The target is the thioredoxin-like [2Fe-2S] ferredoxin from the Bacteroidota/Chlorobiota group.

Target sequence: MSKKYELPSQVVCMCMGSKCRKYNKDYYKDLKDALKKSHLHHQVEILKTDCTGRCKFAPVVCFQPQNRWLIDFSEKEWQKNIQDLFEIKL

Starting nanobody, numbered sequentially along its chain: QVQLVESGGGLVQAGDSLRLACAASGISISSYGMGWFRQAPGKEREYIARINRHTGATYYADSVKGRYTISRDNAKNTAYLQMNSLKPEDTANYYCAALESVFLNDPFAQAPYWGQGTQVTVSS

Backbone model:
Amino acid sequence: MSKKYELPSQVVCMCMGSKCRKYNKDYYKDLKDALKKSHLHHQVEILKTDCTGRCKFAPVVCFQPQNRWLIDFSEKEWQKNIQDLFEIKL
Amino acid sequence: QVQLVESGGGLVQAGDSLRLACAASGISISSYGMGWFRQAPGKEREYIARINRHTGATYYADSVKGRYTISRDNAKNTAYLQMNSLKPEDTANYYCAALESVFLNDPFAQAPYWGQGTQVTVSS
């Protein structure tokens, strides 16, 4: 399959609305770098989104296709979820 | 050993107010989202309020919105639920919970620490 038309098997939707971005901007950078180091950046795509309407639960991240919504998380809880889901270290 | 201890329940009349407290030991509540749940006789447990650990933003179920206020005092390691304009249908056992950060589309599966509950009974 050509890289131009390859679709990811997993998507991480990261909310960048004003309340979520305070935390997710750094989490985005960390995940992006870790995926590249692990050669997973073609299988896992990060989609930055506008406010999802869930700002009272900030920060918010969604994992697809699993439909898992991570909310109101600490940095340790973020790292644990990424390690459990993708078997990579942040 | 982690403990959450609810207090402030009791028997009141319709229209009255009550303030529930949830005193924590063995954890710092500043590290958690704090939530209140209730279970009426013969009904499933209902998620009624949450306060975000980061922003202090609050969530309320439609059944209590406008009448209940969740708050916390990190210095006292205590969460609160102010309940105003109480109705007989608010009669339930009320539980506080320290919520780990994950809303997995099933909020009941993500509370590592629960209180034992305090009964609120509202007579007409």
């Amino acid at each position: 399959m050509s890289k131009k038309y390859e679709l990811p098997s997993q998507v991480v939707c990261m909310c960048m609305g004003s309340k979520c971005r305070k935390y997710n901007k750094d989490y985005y950078k960390d995940l992006k770098d870790a995926l590249k180091k692990s050669h997973l950046h073609h299988q896992v795509e990060i989609l930055k989104t506008d406010c999802t309407g869930r700002c009272k639960f900030a920060p918010v991240v969604c994992f697809q296709p699993q439909n898992r919504w991570l909310i109101d998380f600490s940095e340790k809880e973020w790292q644990k979820n990424i390690q459990d889901l993708f078997e990579i270290k942040l | 050993q982690v403990q959450l201890v609810e207090s402030g329940g009791g028997l009141v009349q319709a229209g009255d107010s009550l303030r529930l407290a949830c005193a924590a030991s063995g954890i710092s509540i500043s590290s958690y989202g704090m939530g209140w749940f209730r279970q009426a006789p013969g009904k499933e447990r209902e998620y009624i309020a949450r306060i975000n650990r980061h922003t202090g933003a609050t969530y309320y179920a439609d059944s209590v919105k406008g009448r209940y206020t969740i708050s916390r005092d990190n210095a006292k390691n205590t969460a609160y639920l102010q309940m105003n304009s109480l109705k007989p249908e608010d009669t339930a056992n009320y539980y506080c919970a320290a919520l780990e950060s994950v809303f997995l589309n099933d909020p009941f599966a993500q509370a590592p620490y629960w209180g034992q509950g305090t009964q609120v009974t509202v007579s007409s």

Every structure and outcome here is a computed prediction, untested in the laboratory.

## Mutant 1: position 52

With the starting nanobody as the template, N to R at position 52 is predicted to weaken binding greatly. The binder's N52, in CDR2, hydrogen-bonds to the backbone of target K56 and A58 and rests against target D72. With arginine, the model finds no reliable placement for the binder. Although its charge complements D72, arginine is probably too long for a site where a short amide reaches the backbone.

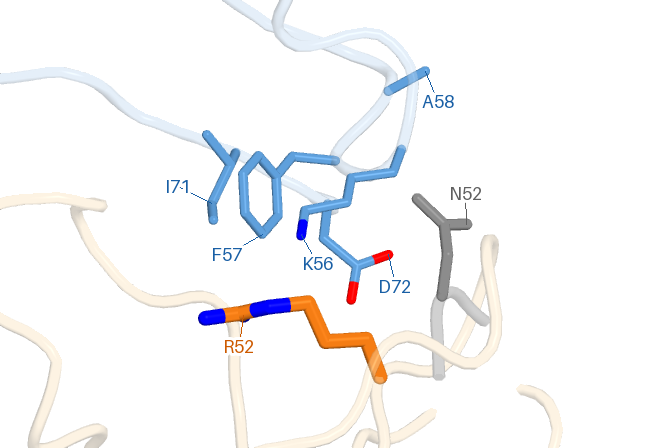
N to R at position 52, with the old side chain gray, the new one orange, and target K56, F57, A58, I71 and D72 blue. The close-ups each come from a single predicted structure, whose polar contacts are dashed; some don't hold up in repeat predictions, and the text doesn't count them.

## Mutant 2: position 33

G to D at position 33 makes the nanobody far less likely to bind, by the model. The template's G33, in CDR1, only grazes target D72, and the mutant cannot be placed with confidence. There may be little room for a side chain here, and aspartate would also bring one negative charge near another.

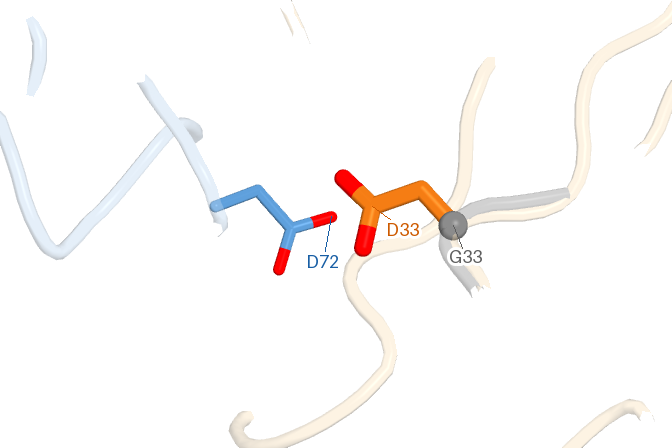
G to D at position 33 beside target D72, overlaid on the template's pose.

## Mutant 3: position 53

The modelled interaction gets much weaker with R to N at position 53. The binder's R53, in CDR2, forms salt bridges with target D72 and E77, and also engages D72 through packing and hydrogen bonds involving each residue's backbone. The mutant's contacts are uncertain, but asparagine presumably cannot replace a long side chain whose charged tip spans both acids.

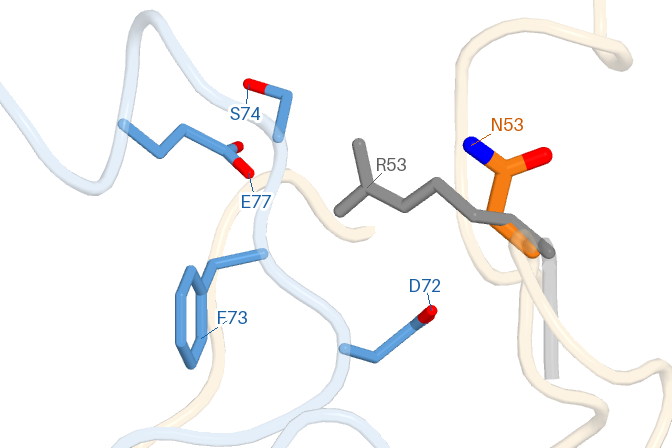
R to N at position 53, with target D72, F73, S74 and E77.

## Mutant 4: position 33

G to E at position 33 is predicted to destabilize the complex, though less severely than aspartate. No dependable arrangement emerges to show what replaces glycine's light touch on target D72. Lengthening the acid apparently does not remove the cost of putting a side chain here.

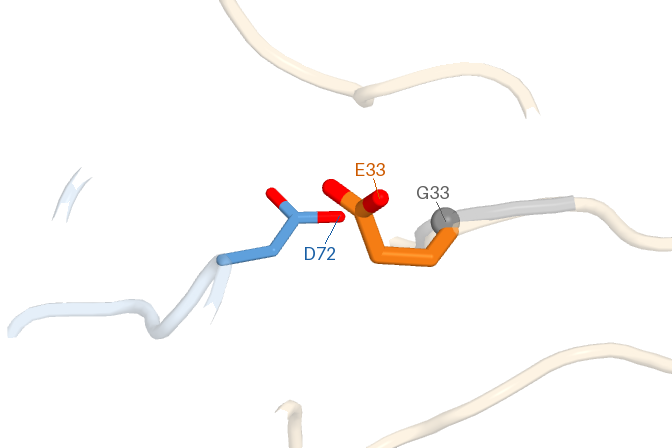
G to E at position 33 near target D72, superimposed on the template's pose.

## Mutant 5: position 53

R to L at position 53 is predicted to weaken binding. Leucine offers a hydrocarbon surface but cannot make arginine's salt bridges to target D72 and E77, and the binder's position becomes uncertain. Nonpolar packing alone seems a poor match for this acidic patch.

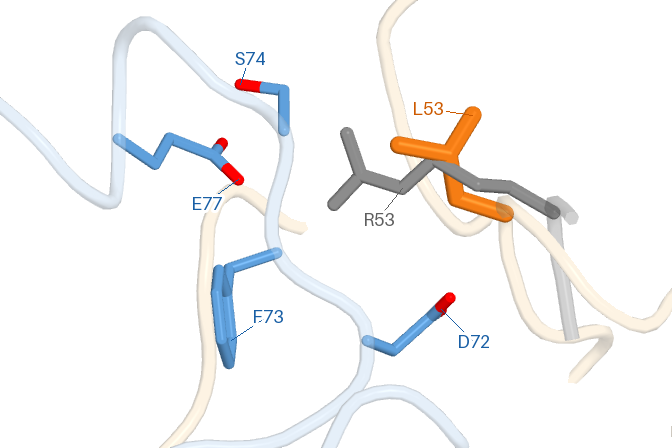
R to L at position 53, with target D72, F73, S74 and E77.

## Mutant 6: positions 33, 101 and 102

Together, G to N at position 33, S to G at position 101 and V to I at position 102 are predicted to destabilize the complex severely. In the template's CDR3, S101 lies against target F73 and E77 and hydrogen-bonds to E77 through its own backbone, while V102 just brushes target W69, L70 and I71. Losing serine's packing or crowding position 33 could matter, but the mutant has no trustworthy pose and the effects cannot be separated.

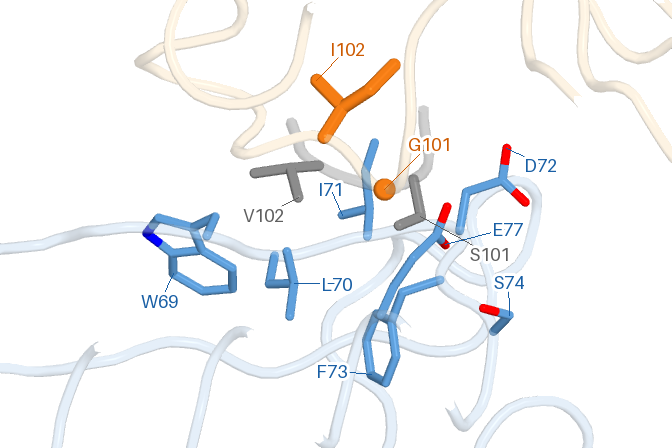
S to G at position 101 and V to I at position 102, with target W69 through S74 and E77.

## Mutant 7: positions 52, 101 and 104

With N to E at position 52, S to F at position 101 and L to F at position 104, the modelled interaction gets far weaker. Glutamate would put an acid beside target D72. The phenylalanines add bulk where S101 meets target F73 and E77 and where L104 skims target W69. The new contacts are unresolved, so any of these mutations could be responsible.

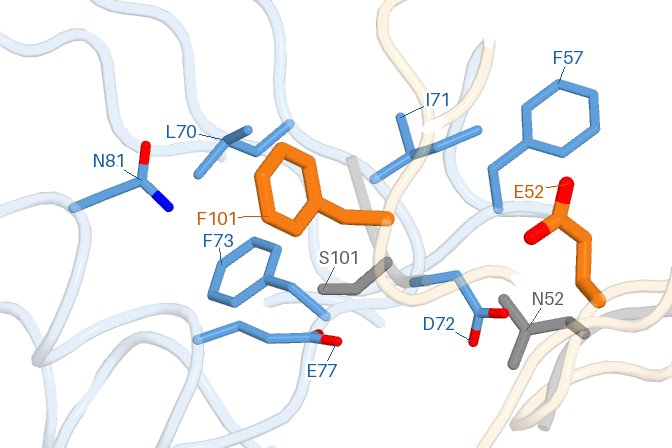
S to F at position 101 and N to E at position 52, with target residues including F57, D72, F73 and E77.

## Mutant 8: position 33

By the model, G to R at position 33 leaves the nanobody less likely to bind. Arginine could in principle pair with target D72, yet no convincing complex forms. Since both charges fare worse than glycine, the likelier requirement is small size or glycine's backbone freedom.

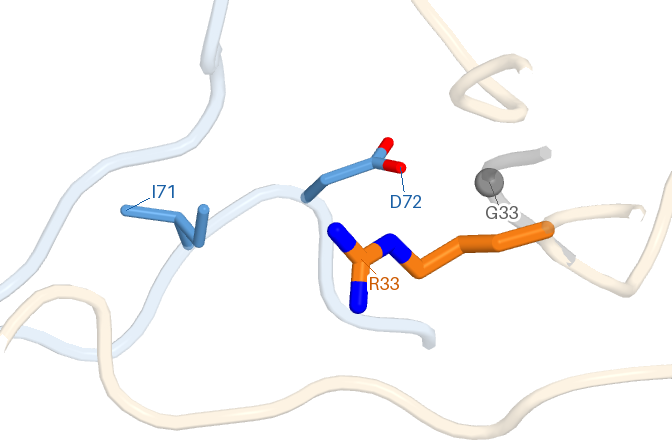
G to R at position 33, with target I71 and D72.

## Mutant 9: position 54

H to N at position 54 weakens the modelled interaction. The binder's H54, in CDR2, nestles against target Y23, P59 and D72 and hydrogen-bonds to the backbone of target F73. Asparagine can also hydrogen-bond, so the missing ring may be the problem, although the mutant's placement is too doubtful to confirm this.

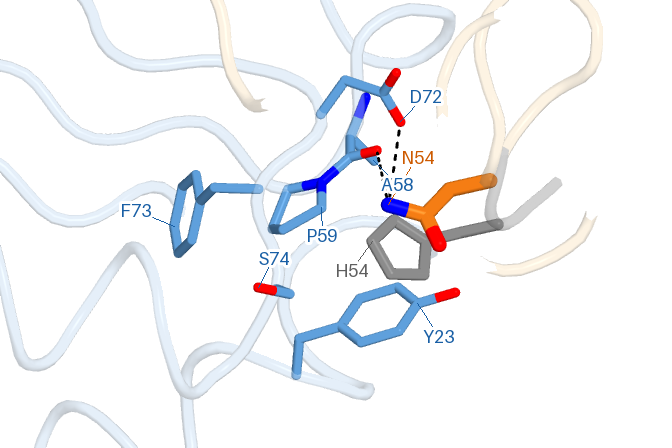
H to N at position 54, with target residues including Y23, P59, D72 and F73.

## Mutant 10: positions 54, 102 and 105

Combining H to K at position 54, V to D at position 102 and N to V at position 105 is predicted to weaken binding sharply. This removes the histidine ring, puts a charge near the target's hydrophobic W69, L70 and I71, and deletes the amide that bonds binder N105 to the backbone of target N67. Each is a plausible cost, but the model offers no firm pose to examine.

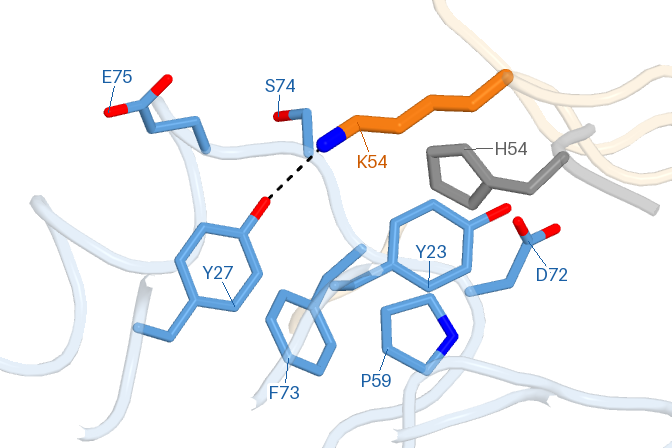
H to K at position 54, with target residues including Y23, P59, D72 and F73.

## Mutant 11: positions 33, 53 and 54

G to S at position 33, R to G at position 53 and H to N at position 54 make binding less likely, by the model. The side chains that bridge target D72 and E77 and lean on target Y23 and P59 are both replaced, and the binder has no clear seat. The setback is broadly like that of the position 54 mutation alone, so penalties need not add up once the pose is uncertain.

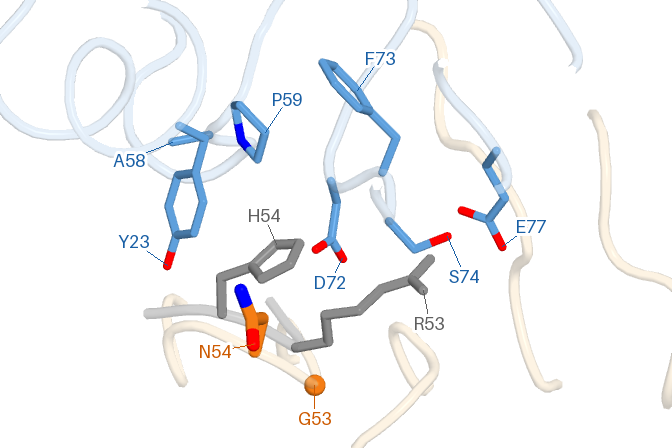
H to N at position 54 and R to G at position 53, overlaid on the template's pose near target Y23, P59, D72 and E77.

## Mutant 12: positions 53, 102 and 105

A large destabilization is predicted for R to S at position 53, V to P at position 102 and N to G at position 105. Serine cannot form salt bridges with target D72 and E77, proline restricts the CDR3 backbone, and glycine has no side chain to reach target N67. With the binding geometry unresolved, no single mutation can be blamed.

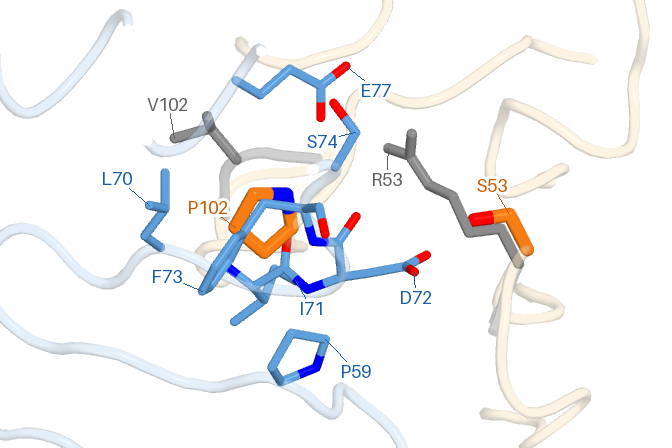
V to P at position 102 and R to S at position 53, laid onto the template's pose near target L70, I71, D72 and E77.

## Mutant 13: positions 52, 53 and 54

The modelled interaction becomes much weaker with N to L at position 52, R to G at position 53 and H to R at position 54. All three original residues touch target D72, and the model cannot settle on a pose without them. An arginine one position along apparently does not make up for their combined loss.

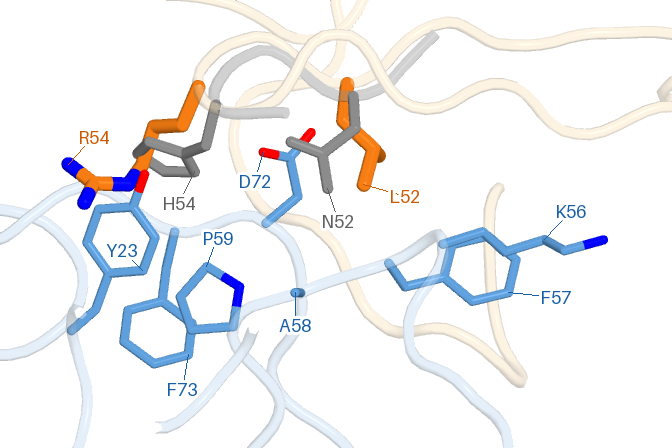
H to R at position 54 and N to L at position 52, superimposed on the template's pose near target Y23, K56, A58 and D72.

## Mutant 14: position 101

S to Q at position 101 is predicted to strengthen binding greatly. The binder's Q101 keeps serine's backbone hydrogen bond and packing with target E77, gives up the contact with target F73, and adds a hydrogen bond to target N81. Glutamine's longer reach probably lets its amide meet this helical residue.

CDR2 adjusts too: binder N52 and T55 gain hydrogen bonds to the backbone of target F57 and K56, respectively, while binder Y59 loses its packing against F57. The benefit may therefore extend beyond the new bond to how the whole binder sits. This mutant becomes the template.

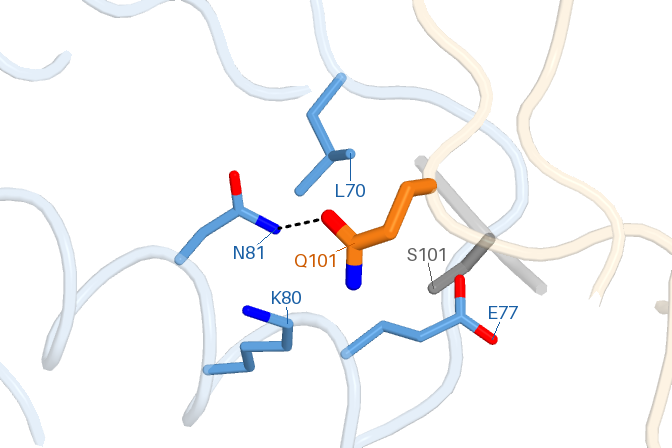
S to Q at position 101, with the old binder laid onto the new pose beside target L70, E77, K80 and N81.

## Mutant 15: positions 102, 103 and 110

Together, V to G at position 102, F to Y at position 103 and Q to N at position 110 are predicted to stabilize the complex. In the current template, V102 both packs against target I71 and shares a backbone-to-backbone hydrogen bond with it; glycine keeps only the bond. Binder Y103 retains phenylalanine's contacts with target R68 and L70 but not W69. Position 110 makes no lasting contact before or after.

Elsewhere, binder R50, Y59 and Q101 gain packing against target D72, F57 and L70, respectively, while binder N105 loses hydrogen bonds to the backbone of target N67 and W69. CDR3 may fit the target strand more comfortably, but no mutation can be credited alone. All three carry forward into the template.

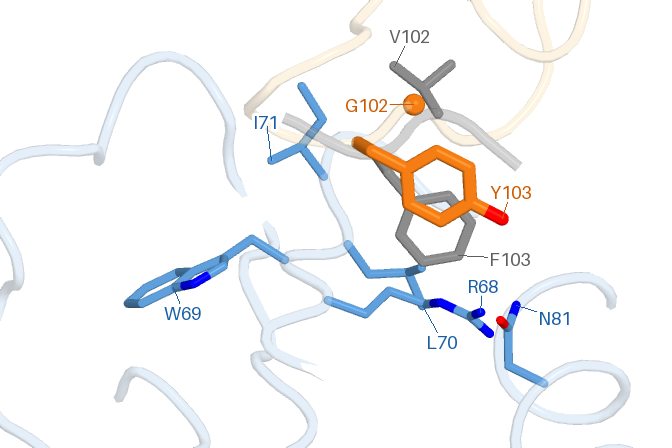
F to Y at position 103 and V to G at position 102, with target R68, W69, L70, I71 and N81.

## Mutant 16: position 53

R to K at position 53 makes the nanobody much less likely to bind, by the model. Lysine keeps the salt bridge to target E77 and the hydrogen bonds and packing with D72, but loses the D72 salt bridge and the contact with target F73. Binder N52 also loses its bonds to the backbone of target F57 and A58, and binder R50 its packing on D72, though binder H54 and T55 gain contacts. Positive charge alone seems insufficient: arginine's broad guanidinium group is probably what holds both acids.

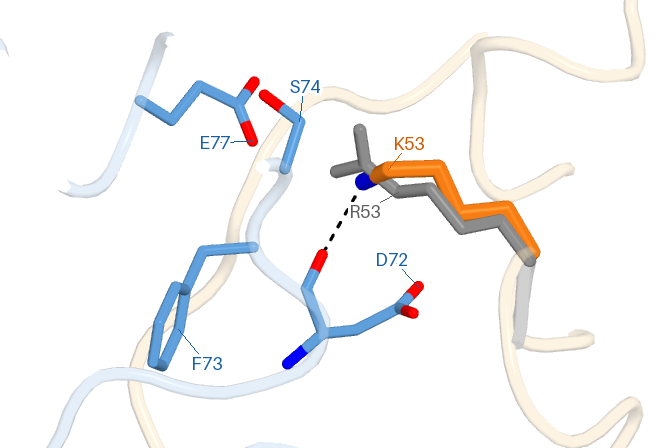
R to K at position 53, with target D72, F73, S74 and E77.

## Mutant 17: position 109

A to G at position 109 leaves predicted binding essentially unchanged. Neither residue at this CDR3 position touches the target consistently. Binder Y59 and Q101 lose their packing against target F57 and L70, which suggests that those contacts are dispensable. The template keeps alanine.

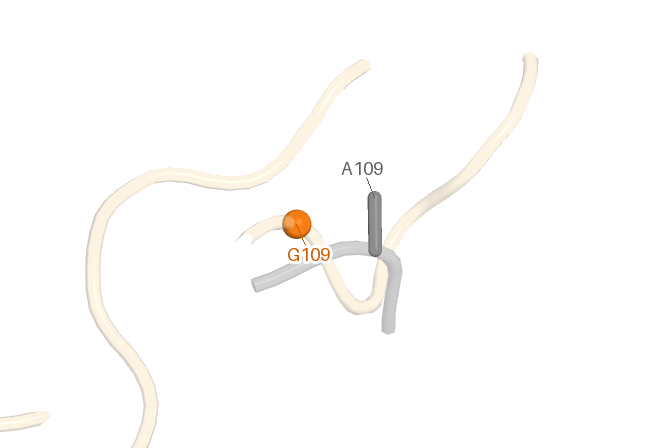
A to G at position 109, with no target residue close enough to be drawn.

## Mutant 18: position 102

G to R at position 102 is predicted to destabilize the complex markedly. Arginine preserves the backbone bond with target I71 and adds packing there, and binder Y103 gains a hydrogen bond to target N81. However, binder R50 and H54 both lose their packing against target D72. A large side chain here may shift CDR2 at a cost that outweighs the local gains, and the mutation is not kept.

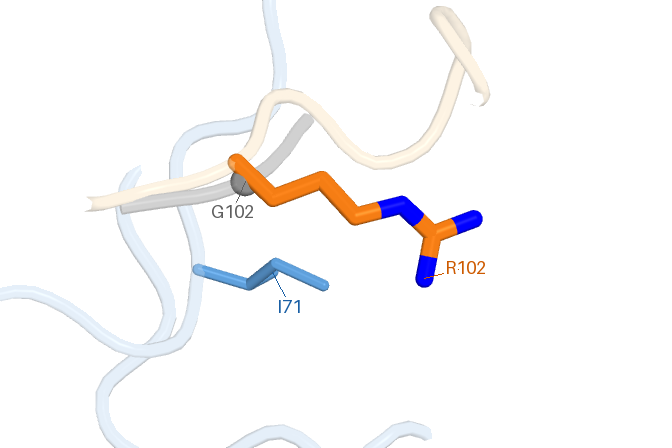
G to R at position 102, with target I71.

## What the target wants

The best design is mutant 15, which carries S to Q at position 101, V to G at position 102, F to Y at position 103 and Q to N at position 110. It is predicted to bind far more strongly than the starting nanobody, with moderate confidence in the modelled interface.

Final sequence: QVQLVESGGGLVQAGDSLRLACAASGISISSYGMGWFRQAPGKEREYIARINRHTGATYYADSVKGRYTISRDNAKNTAYLQMNSLKPEDTANYYCAALEQGYLNDPFANAPYWGQGTQVTVSS

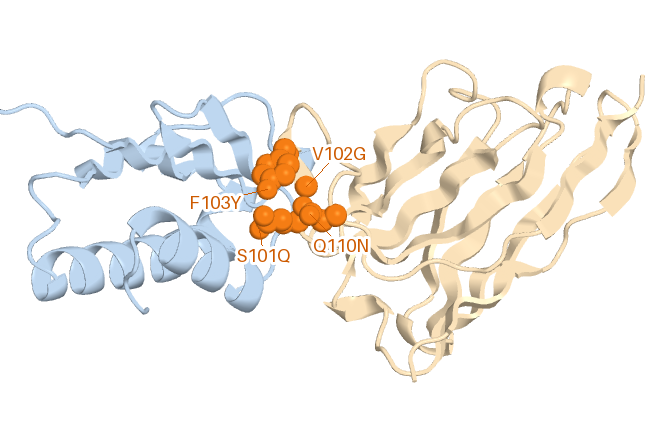
The whole final complex, with the target pale blue, the binder pale orange and the side chains that differ from the start as orange spheres.

The predictions favor a CDR2 built around target D72. Binder R50 forms a salt bridge to it, R53 spans it and E77, the short amide of N52 bonds to the backbone of target residues 56 to 58, and the H54 ring sits against target Y23 and P59. Nearby in CDR1, position 33 does best as glycine.

In CDR3, they favor glutamine at position 101, long and polar enough to reach target N81, which is the only gain traced to a single mutation. Binder G102 and L104 pair backbone to backbone with target I71 and W69. The aromatic Y103 covers target R68 and L70, and the hydrophobic L104 lies against target R54, F57, W69 and I71.

The predictions argue against charged side chains at binder position 33, arginine at position 102, and replacing N52, R53 or H54, even with a change as conservative as lysine for arginine. Extra contacts elsewhere appear to be a poor trade when they loosen the modelled hold on target D72.